# Fitting an antibody Fv to an archaeal YbaK domain

The binder covered a patch of helices, strands and loops, mostly near the C-terminus of its target, the YbaK/prolyl-tRNA synthetase associated region from Archaea. This surface offered small hydrophobic side chains and exposed backbone, bordered by charged residues. Nothing was measured: all structures and outcomes here came from a structure prediction model.

Target sequence: MKGVEWLRRYIKEECIDAEIIEVGKASTVNEAAKELSCSKREIIKSVVLVAEGEAVVAIVDGSSSVDLKRVEKLIGKNVRIARREEVLQLTGFPAGGVPPVGHDCRVFIDERVLKNERVYGGGGDERHLLSISPSEIVRVGAAVVRIRK

Starting design: VH: EVQLQESGPSLVKPSQTLSLTCSVTGDSVTSGFWSWIRKFPGNKLEYMGYIYSNGSTYYHPSLKSRISITRDTSKNQYYLQLNSVTTEDTATYYCARFPYDYWGQGTSVTVSS VL: DIVLTQSPATLSVTPGDSVSLSCRASQSVKNQLHWYQQKSHESPRLLIKYAFIRNSGIPSRFSGSGSGTDFTLSINSVETEDFGMYFCQQTYGRAWTFGGGTKLEIK

Predicted starting complex, target first:
Amino acid sequence: MKGVEWLRRYIKEECIDAEIIEVGKASTVNEAAKELSCSKREIIKSVVLVAEGEAVVAIVDGSSSVDLKRVEKLIGKNVRIARREEVLQLTGFPAGGVPPVGHDCRVFIDERVLKNERVYGGGGDERHLLSISPSEIVRVGAAVVRIRK
Amino acid sequence: EVQLQESGPSLVKPSQTLSLTCSVTGDSVTSGFWSWIRKFPGNKLEYMGYIYSNGSTYYHPSLKSRISITRDTSKNQYYLQLNSVTTEDTATYYCARFPYDYWGQGTSVTVSS
Amino acid sequence: DIVLTQSPATLSVTPGDSVSLSCRASQSVKNQLHWYQQKSHESPRLLIKYAFIRNSGIPSRFSGSGSGTDFTLSINSVETEDFGMYFCQQTYGRAWTFGGGTKLEIK
């Protein structure tokens, strides 16, 4: 299982401009935004999808949701949202803690996320967030596309 | 719709600084990756560098000592400076936004005495 | 730096032929490989991004495949408008580079 300490090592090894933040209550976009005193547009969600057996991570900001039809059109496969019990097996991270980096999944990031200088996403478990520049998410492999509704 | 347009001198003398401007409409230079690319005689492309939303820059290692990419957010423009040019810098220069689906028309620059 | 080697350097074909253009990377670039077309006196045009995703407005006769180090751009039934230069580009890590190009010309 990849957890917070694994993510911390990965960030150091890949020289990623990111910081792991311990939080008390941030299980929802609203809670994370309040805890960090930031807008929902600065919160990102790493939505885990299954595309005919392939794990795909779709990253959108906290003010939007993933448009599954757009993702299906991009990859030419049927797509569904992964069930909570599938998340660990597909990504190596627990549900509620999936970071935007550090998994071997194919990653899509919505264009609008790049309007932010810094964003906050899953930090390896439910008690941590990752502060990261969107440019680092792109640098380590995310495809920049329109995937939000 | 995003549009980019290069501007600057078409002739620069060796040892001088090449300065180019990219004027952007339809999107903000504070949003995304804003790049400079050049095409040499003989159809070879070289990626020169970018400036990102937070002002951070990347420069190709071969140019790192000579290149600077900056921006003016109030004018919605970004700039290329290439110091100490030689005839080897003769090329068509493009500005482009990543993912590279928006390119300027290109501007031809000759370095000659 | 990651070197991209495109082959062949020149490909001469008759309209209606189907062709494949190769791009090989000196080390893995995962799926961070993009294909461009450039016709004379025009700016480059993005065809395929991230190995296989066709850019908006690009005809379905263009397709991309591959991952890691070996990538292919396929053109099914070449049309007269398709002649020109084709470049691959990788954006993996910090050293973004272009291949040397393949010229697609009429036989």

Binder residues carry the prefix H: for the heavy chain or L: for the light chain, and target residues have no prefix. Numbering is sequential along each chain.

At the start, the heavy chain lay against L114 to E117 and the helix bearing S135 and V138. The light chain covered E136, R139 and G141 and reached R106. Both chains touched the strand residue V144. Each variant was made from the working design, the best found up to that point, and compared with it.

## 1. Positions H:27, L:50 and L:53

The first variant combined D to E at position H:27, Y to W at position L:50 and I to A at position L:53. It was a far poorer predicted binder.

In CDR-L2, L:Y50 had rested against A143 and hydrogen-bonded to the V144 backbone, while L:I53 had grazed L74 and F108. H:D27 in CDR-H1 had lacked a consistent partner. Tryptophan is bulkier than tyrosine and has no hydroxyl, which may have mattered, but the variant could not be placed reliably on the target.

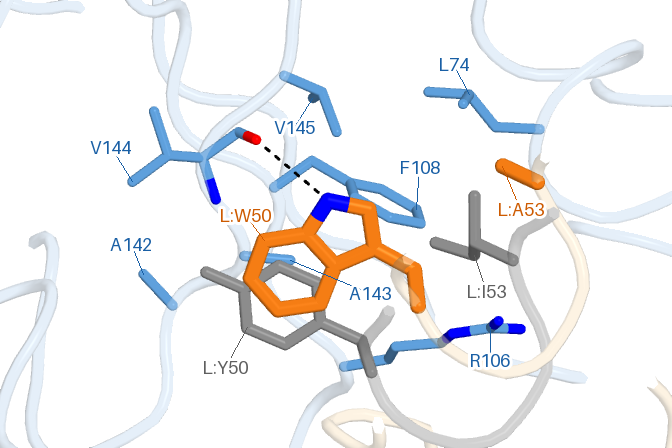
Y to W at L:50 and I to A at L:53, with old side chains in gray, new ones in orange and target residues, including L74, F108, A143 and V144, in blue. In every panel, a dashed line is a polar contact in that particular model; the text goes by what most predictions agree on, which may be fewer bonds.

## 2. Positions H:31, L:50 and L:52

Changing S to W at position H:31, Y to L at position L:50 and F to Y at position L:52 gave a much poorer predicted binder.

H:S31 in CDR-H1 had leaned on K115, and L:F52 in CDR-L2 on I75 and R106. A leucine side chain cannot hydrogen-bond, so the link from L:50 to V144 was a plausible casualty. The modelled complex was too uncertain to confirm this.

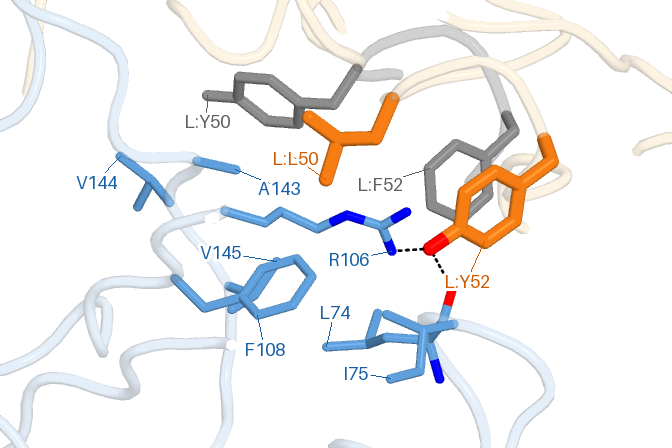
F to Y at L:52 and Y to L at L:50, near target I75, R106, A143 and V144.

## 3. Positions H:31, H:52 and L:31

With S to R at position H:31, Y to I at position H:52 and N to V at position L:31, the Fv became a far poorer predicted binder.

H:Y52 in CDR-H2 had hydrogen-bonded to the N116 backbone and covered P134 and S135, whereas L:N31 in CDR-L1 had only brushed R106. No dependable pose emerged. Losing the tyrosine could have hurt, as could placing arginine beside the positive K115.

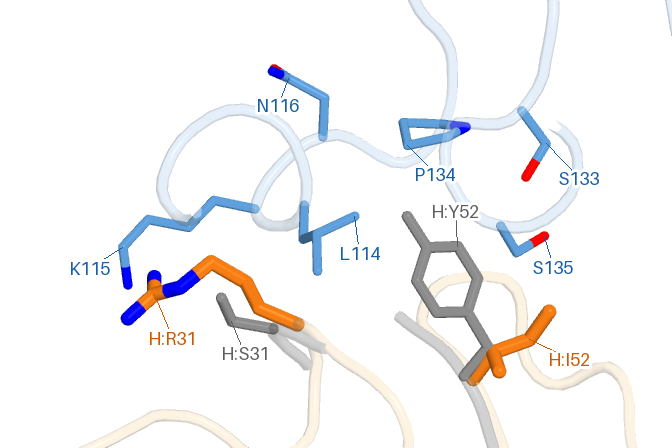
Y to I at H:52 and S to R at H:31, overlaid on the working design's pose beside target K115, N116, P134 and S135.

## 4. Position L:53

A single change, I to Y at position L:53, produced a much poorer predicted binder.

The isoleucine had made only glancing contact with L74 and F108, yet replacing it left the binding arrangement unresolved. The space beside these hydrophobic residues may have been too tight for a large ring with a polar tip.

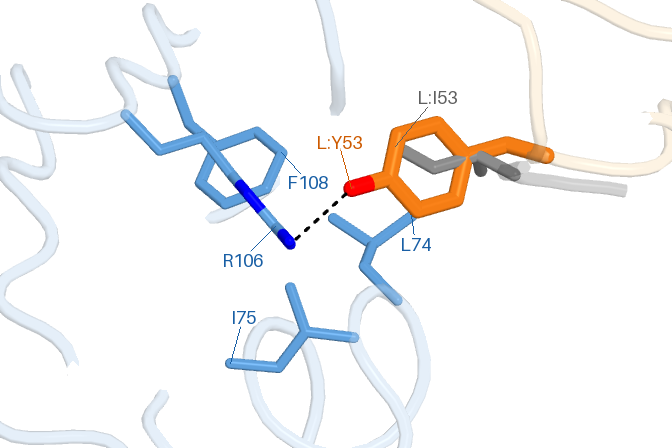
I to Y at L:53, with target L74, I75, R106 and F108.

## 5. Position L:93

The variant with G to N at position L:93 was a poorer predicted binder.

This CDR-L3 glycine had made no lasting contact, and asparagine just reached R139. That small difference did not explain the result. Glycine allows backbone angles that strain most residues, so the loop's shape may have depended on it.

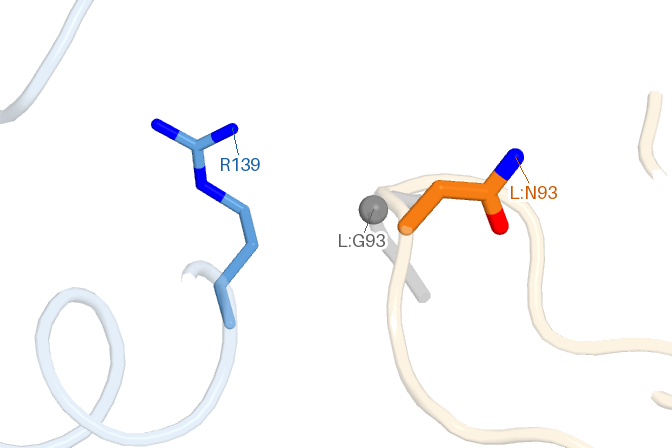
G to N at L:93, beside target R139.

## 6. Positions H:31, H:98 and L:52

Together, S to W at position H:31, F to W at position H:98 and F to I at position L:52 made a poorer predicted binder.

Neither tryptophan found a new partner: H:W31 still met K115, and H:W98 in CDR-H3 still met V138 and V144. L:I52 lost I75 and scarcely reached R106, although L:Q32 gained a hydrogen bond to the G141 backbone. The added bulk may have fitted badly, but the three effects could not be separated.

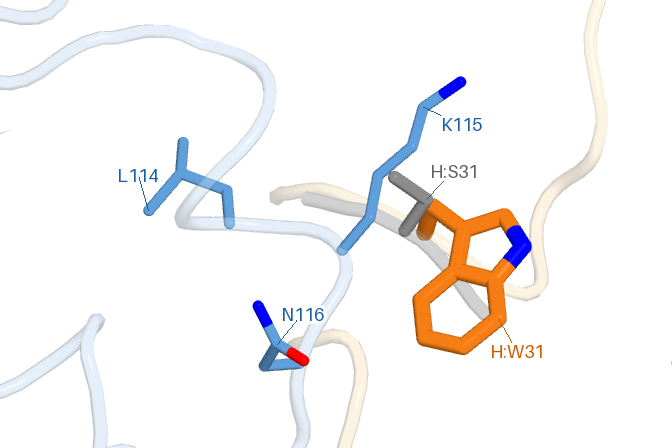
S to W at H:31, with target L114, K115 and N116.

## 7. Positions H:52, L:52 and L:94

Next came Y to N at position H:52, F to Y at position L:52 and R to Q at position L:94. The result was a far poorer predicted binder.

L:R94 in CDR-L3 had formed a salt bridge with E136 and lain against R139 despite their like charges. Neutral glutamine cannot form that bridge, and asparagine lacks the ring that had covered P134. Two anchors may have been weakened at once, though no trustworthy pose was available to show it.

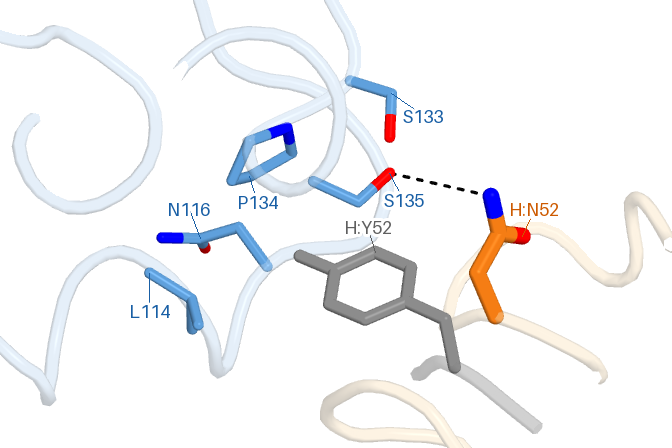
Y to N at H:52, near target N116, P134 and S135.

## 8. Position L:92

On its own, Y to L at position L:92 yielded a far better predicted binder, which became the working design.

The tyrosine had held no steady contact, while leucine lightly touched R139, V140 and G141 at the end of the helix. The clearer gains lay elsewhere. L:G93 formed a backbone-to-backbone hydrogen bond with R139, L:Y50 settled against V144, and L:I53 against L74, although H:F98 lost contact with V138. The smaller side chain probably let the light chain seat more closely.

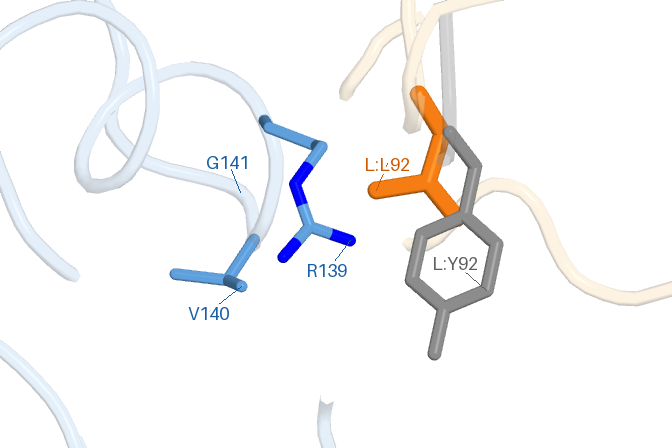
Y to L at L:92, with target R139, V140 and G141.

## 9. Positions H:54, H:100 and L:31

Combining N to S at position H:54, Y to F at position H:100 and N to K at position L:31 gave a better predicted binder, and all three changes were kept.

H:S54 in CDR-H2 preserved the contact with E117, and H:100 in CDR-H3 had no regular partner before or after. L:K31 lay against R106, which asparagine had only brushed. Since both are positive, any benefit there presumably came from lysine's long hydrocarbon stem. No change was tested alone.

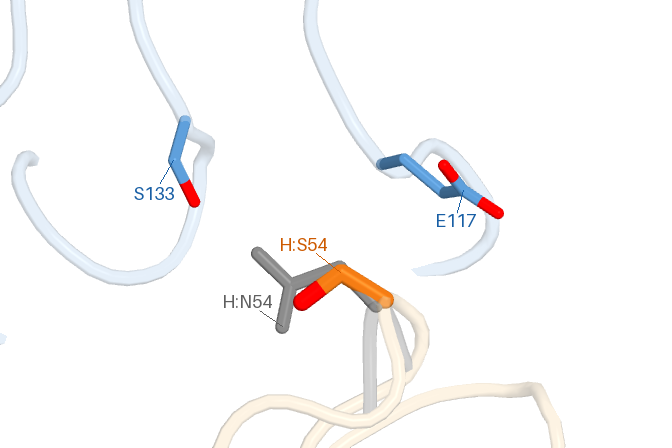
N to S at H:54, near target E117 and S133.

## 10. Position H:31

After S to D at position H:31, the Fv was about as good a predicted binder as before, and serine was retained.

Aspartate kept the contact with K115 and added a salt bridge to it. At a protein surface, such a pairing may only repay the cost of stripping water from the two charges.

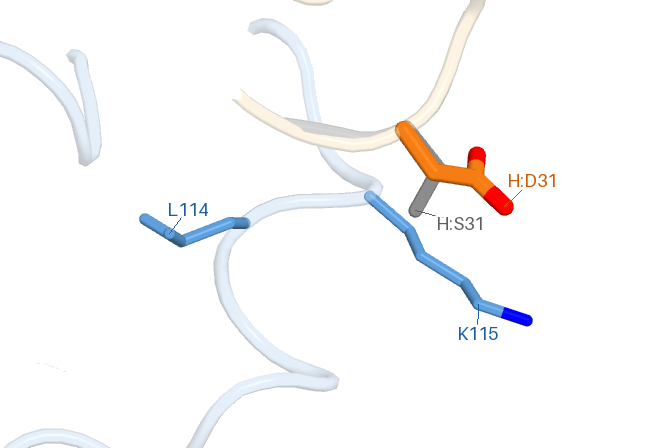
S to D at H:31, beside target L114 and K115.

## 11. Positions L:52, L:91 and L:95

This variant carried F to S at position L:52, T to V at position L:91 and A to S at position L:95. It was a better predicted binder and replaced the working design.

L:S52 gave up the phenylalanine's contacts with I75 and R106, and neither CDR-L3 position engaged the target steadily before or after. The contacts did not account for the gain, but the ring at L:52 was evidently dispensable in this combination.

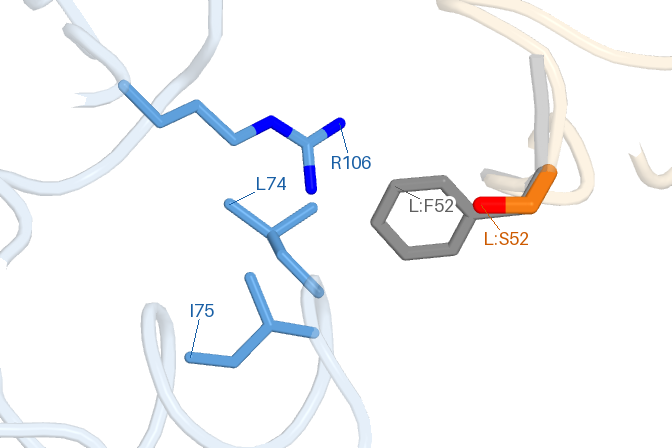
F to S at L:52, with target L74, I75 and R106.

## 12. Positions H:31, L:50 and L:94

Introducing S to R at position H:31, Y to F at position L:50 and R to Y at position L:94 left a much poorer predicted binder.

Its placement was uncertain, so only the old contacts offered clues. The changes put a positive charge near K115, removed the hydroxyl that probably bonded to V144, and took away the charged partner of E136. Any of these could have contributed.

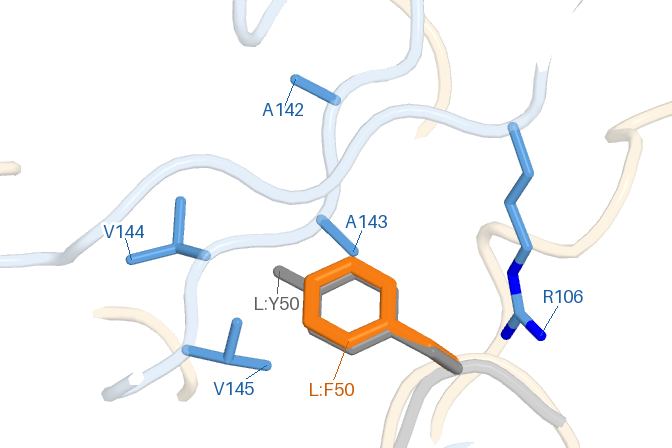
Y to F at L:50, superimposed on the working design's pose near target R106, A143 and V144.

## 13. Positions H:53, H:99 and L:50

The set of S to T at position H:53, P to A at position H:99 and Y to D at position L:50 made a poorer predicted binder.

In CDR-H2, H:T53 kept serine's hydrogen bond to the L114 backbone and added contacts with K115 and N116. L:I53 also gained F108. However, L:D50 held only A143, and H:A99 in CDR-H3 lost proline's faint touch on V144. The losses at V144 may have outweighed the gains.

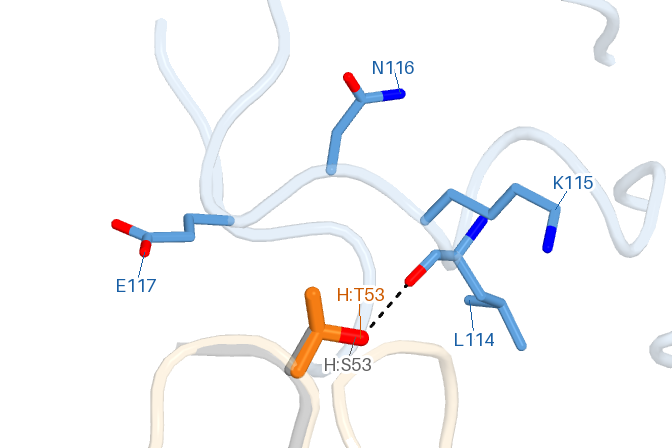
S to T at H:53, with target L114, K115, N116 and E117.

## 14. Positions H:53, L:50 and L:92

With S to A at position H:53, Y to F at position L:50 and L to R at position L:92, the variant was a far poorer predicted binder.

It had no convincing pose. Removing two hydroxyls probably cost the hydrogen bonds to L114 and V144, and arginine may have been repelled by R139 where leucine had fitted.

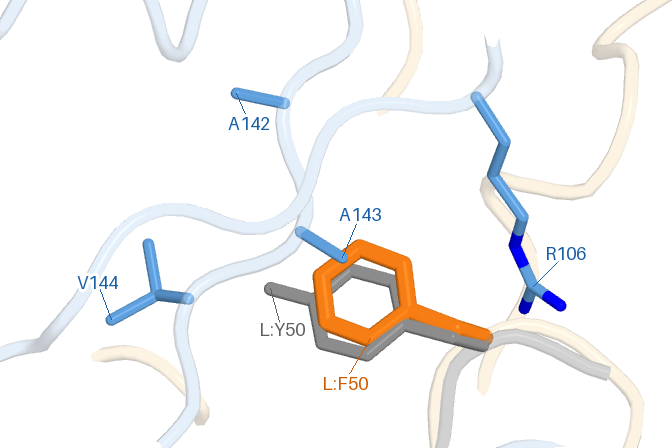
Y to F at L:50, laid onto the working design's pose beside target A142, A143 and V144.

## 15. Positions L:30, L:50 and L:94

Changing K to V at position L:30, Y to W at position L:50 and R to H at position L:94 resulted in a much poorer predicted binder.

In the working design, L:K30 in CDR-L1 hydrogen-bonded to the V140 backbone, which a valine side chain cannot do. Tryptophan may have disturbed the fit at V144, and the shorter, mostly neutral histidine was unlikely to keep the E136 salt bridge. The new contacts could not be established.

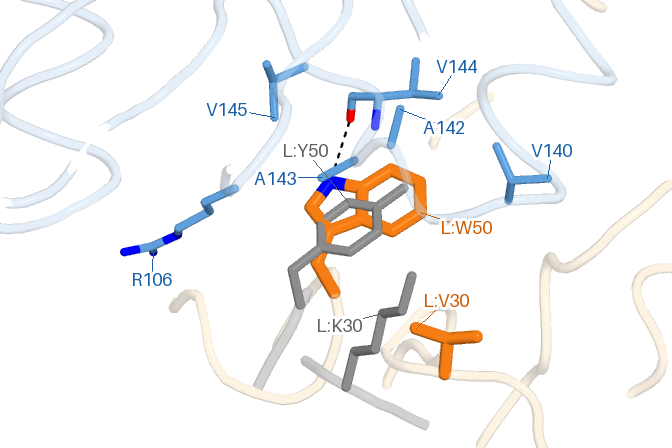
Y to W at L:50 and K to V at L:30, near target V140, A143 and V144.

## 16. Position H:52

Made alone, Y to N at position H:52 gave a poorer predicted binder.

Asparagine touched and hydrogen-bonded to S135 but lost P134 and the N116 backbone. The H:S53 bond to L114, the H:S54 contact with E117 and the L:R94 salt bridge with E136 also disappeared. The tyrosine therefore seemed to help position both chains.

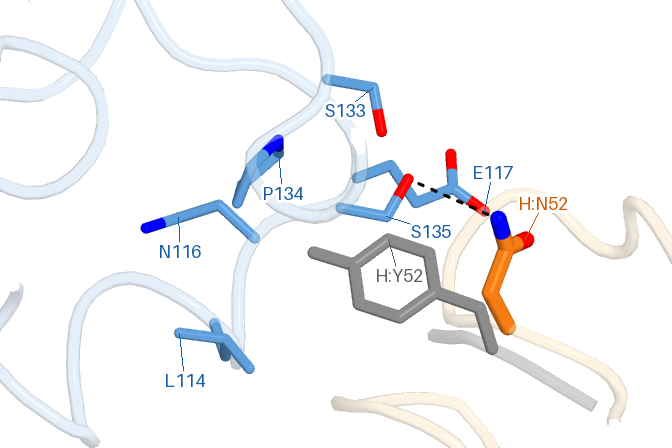
Y to N at H:52, with target L114, N116, E117, P134 and S135.

## The final design and the target's preferences

The best design was variant 11, a far better predicted binder than the start. It carried L:L92 from variant 8 and H:S54, H:F100 and L:K31 from variant 9, together with its own L:S52, L:V91 and L:S95.

Final design: VH: EVQLQESGPSLVKPSQTLSLTCSVTGDSVTSGFWSWIRKFPGNKLEYMGYIYSSGSTYYHPSLKSRISITRDTSKNQYYLQLNSVTTEDTATYYCARFPFDYWGQGTSVTVSS VL: DIVLTQSPATLSVTPGDSVSLSCRASQSVKKQLHWYQQKSHESPRLLIKYASIRNSGIPSRFSGSGSGTDFTLSINSVETEDFGMYFCQQVLGRSWTFGGGTKLEIK

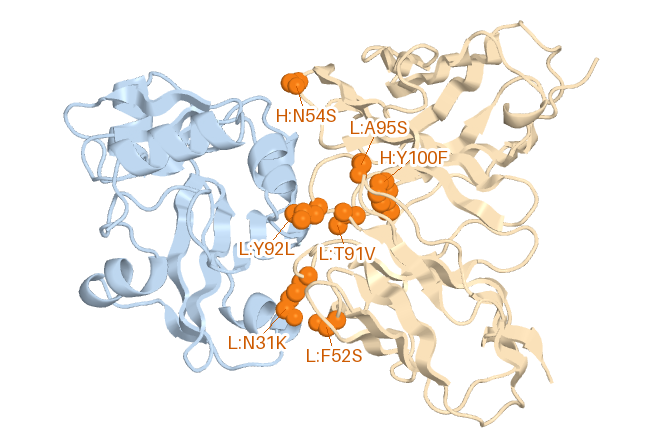
The whole final complex, with the target in pale blue, the binder in pale orange and side chains that differ from the start as orange spheres.

The predictions favored a binder that hydrogen-bonded to the target's exposed backbone, with tyrosine at H:52 for N116, tyrosine at L:50 for V144, a small hydroxyl residue at H:53 for L114 and lysine at L:30 for V140. In the final model, H:F33 and H:F98 laid aromatic rings over L114, V138 and V144, while L:R94 paired with E136 and H:D27 with K115. Among these, only H:Y52 was tested alone. Every variant that replaced L:Y50 or L:R94 was a poorer predicted binder, but each also carried other changes.

The predictions also favored a compact light-chain surface, with leucine at L:92 and glycine at L:93 beside R139, and isoleucine at L:53 against L74. They argued against tyrosine at L:53 or L:92 and against asparagine at H:52 or L:93, and they gave no clear reward for an extra salt bridge from H:31. Overall, they favored a close fit that preserved the backbone hydrogen bonds over simply adding bulk or charge.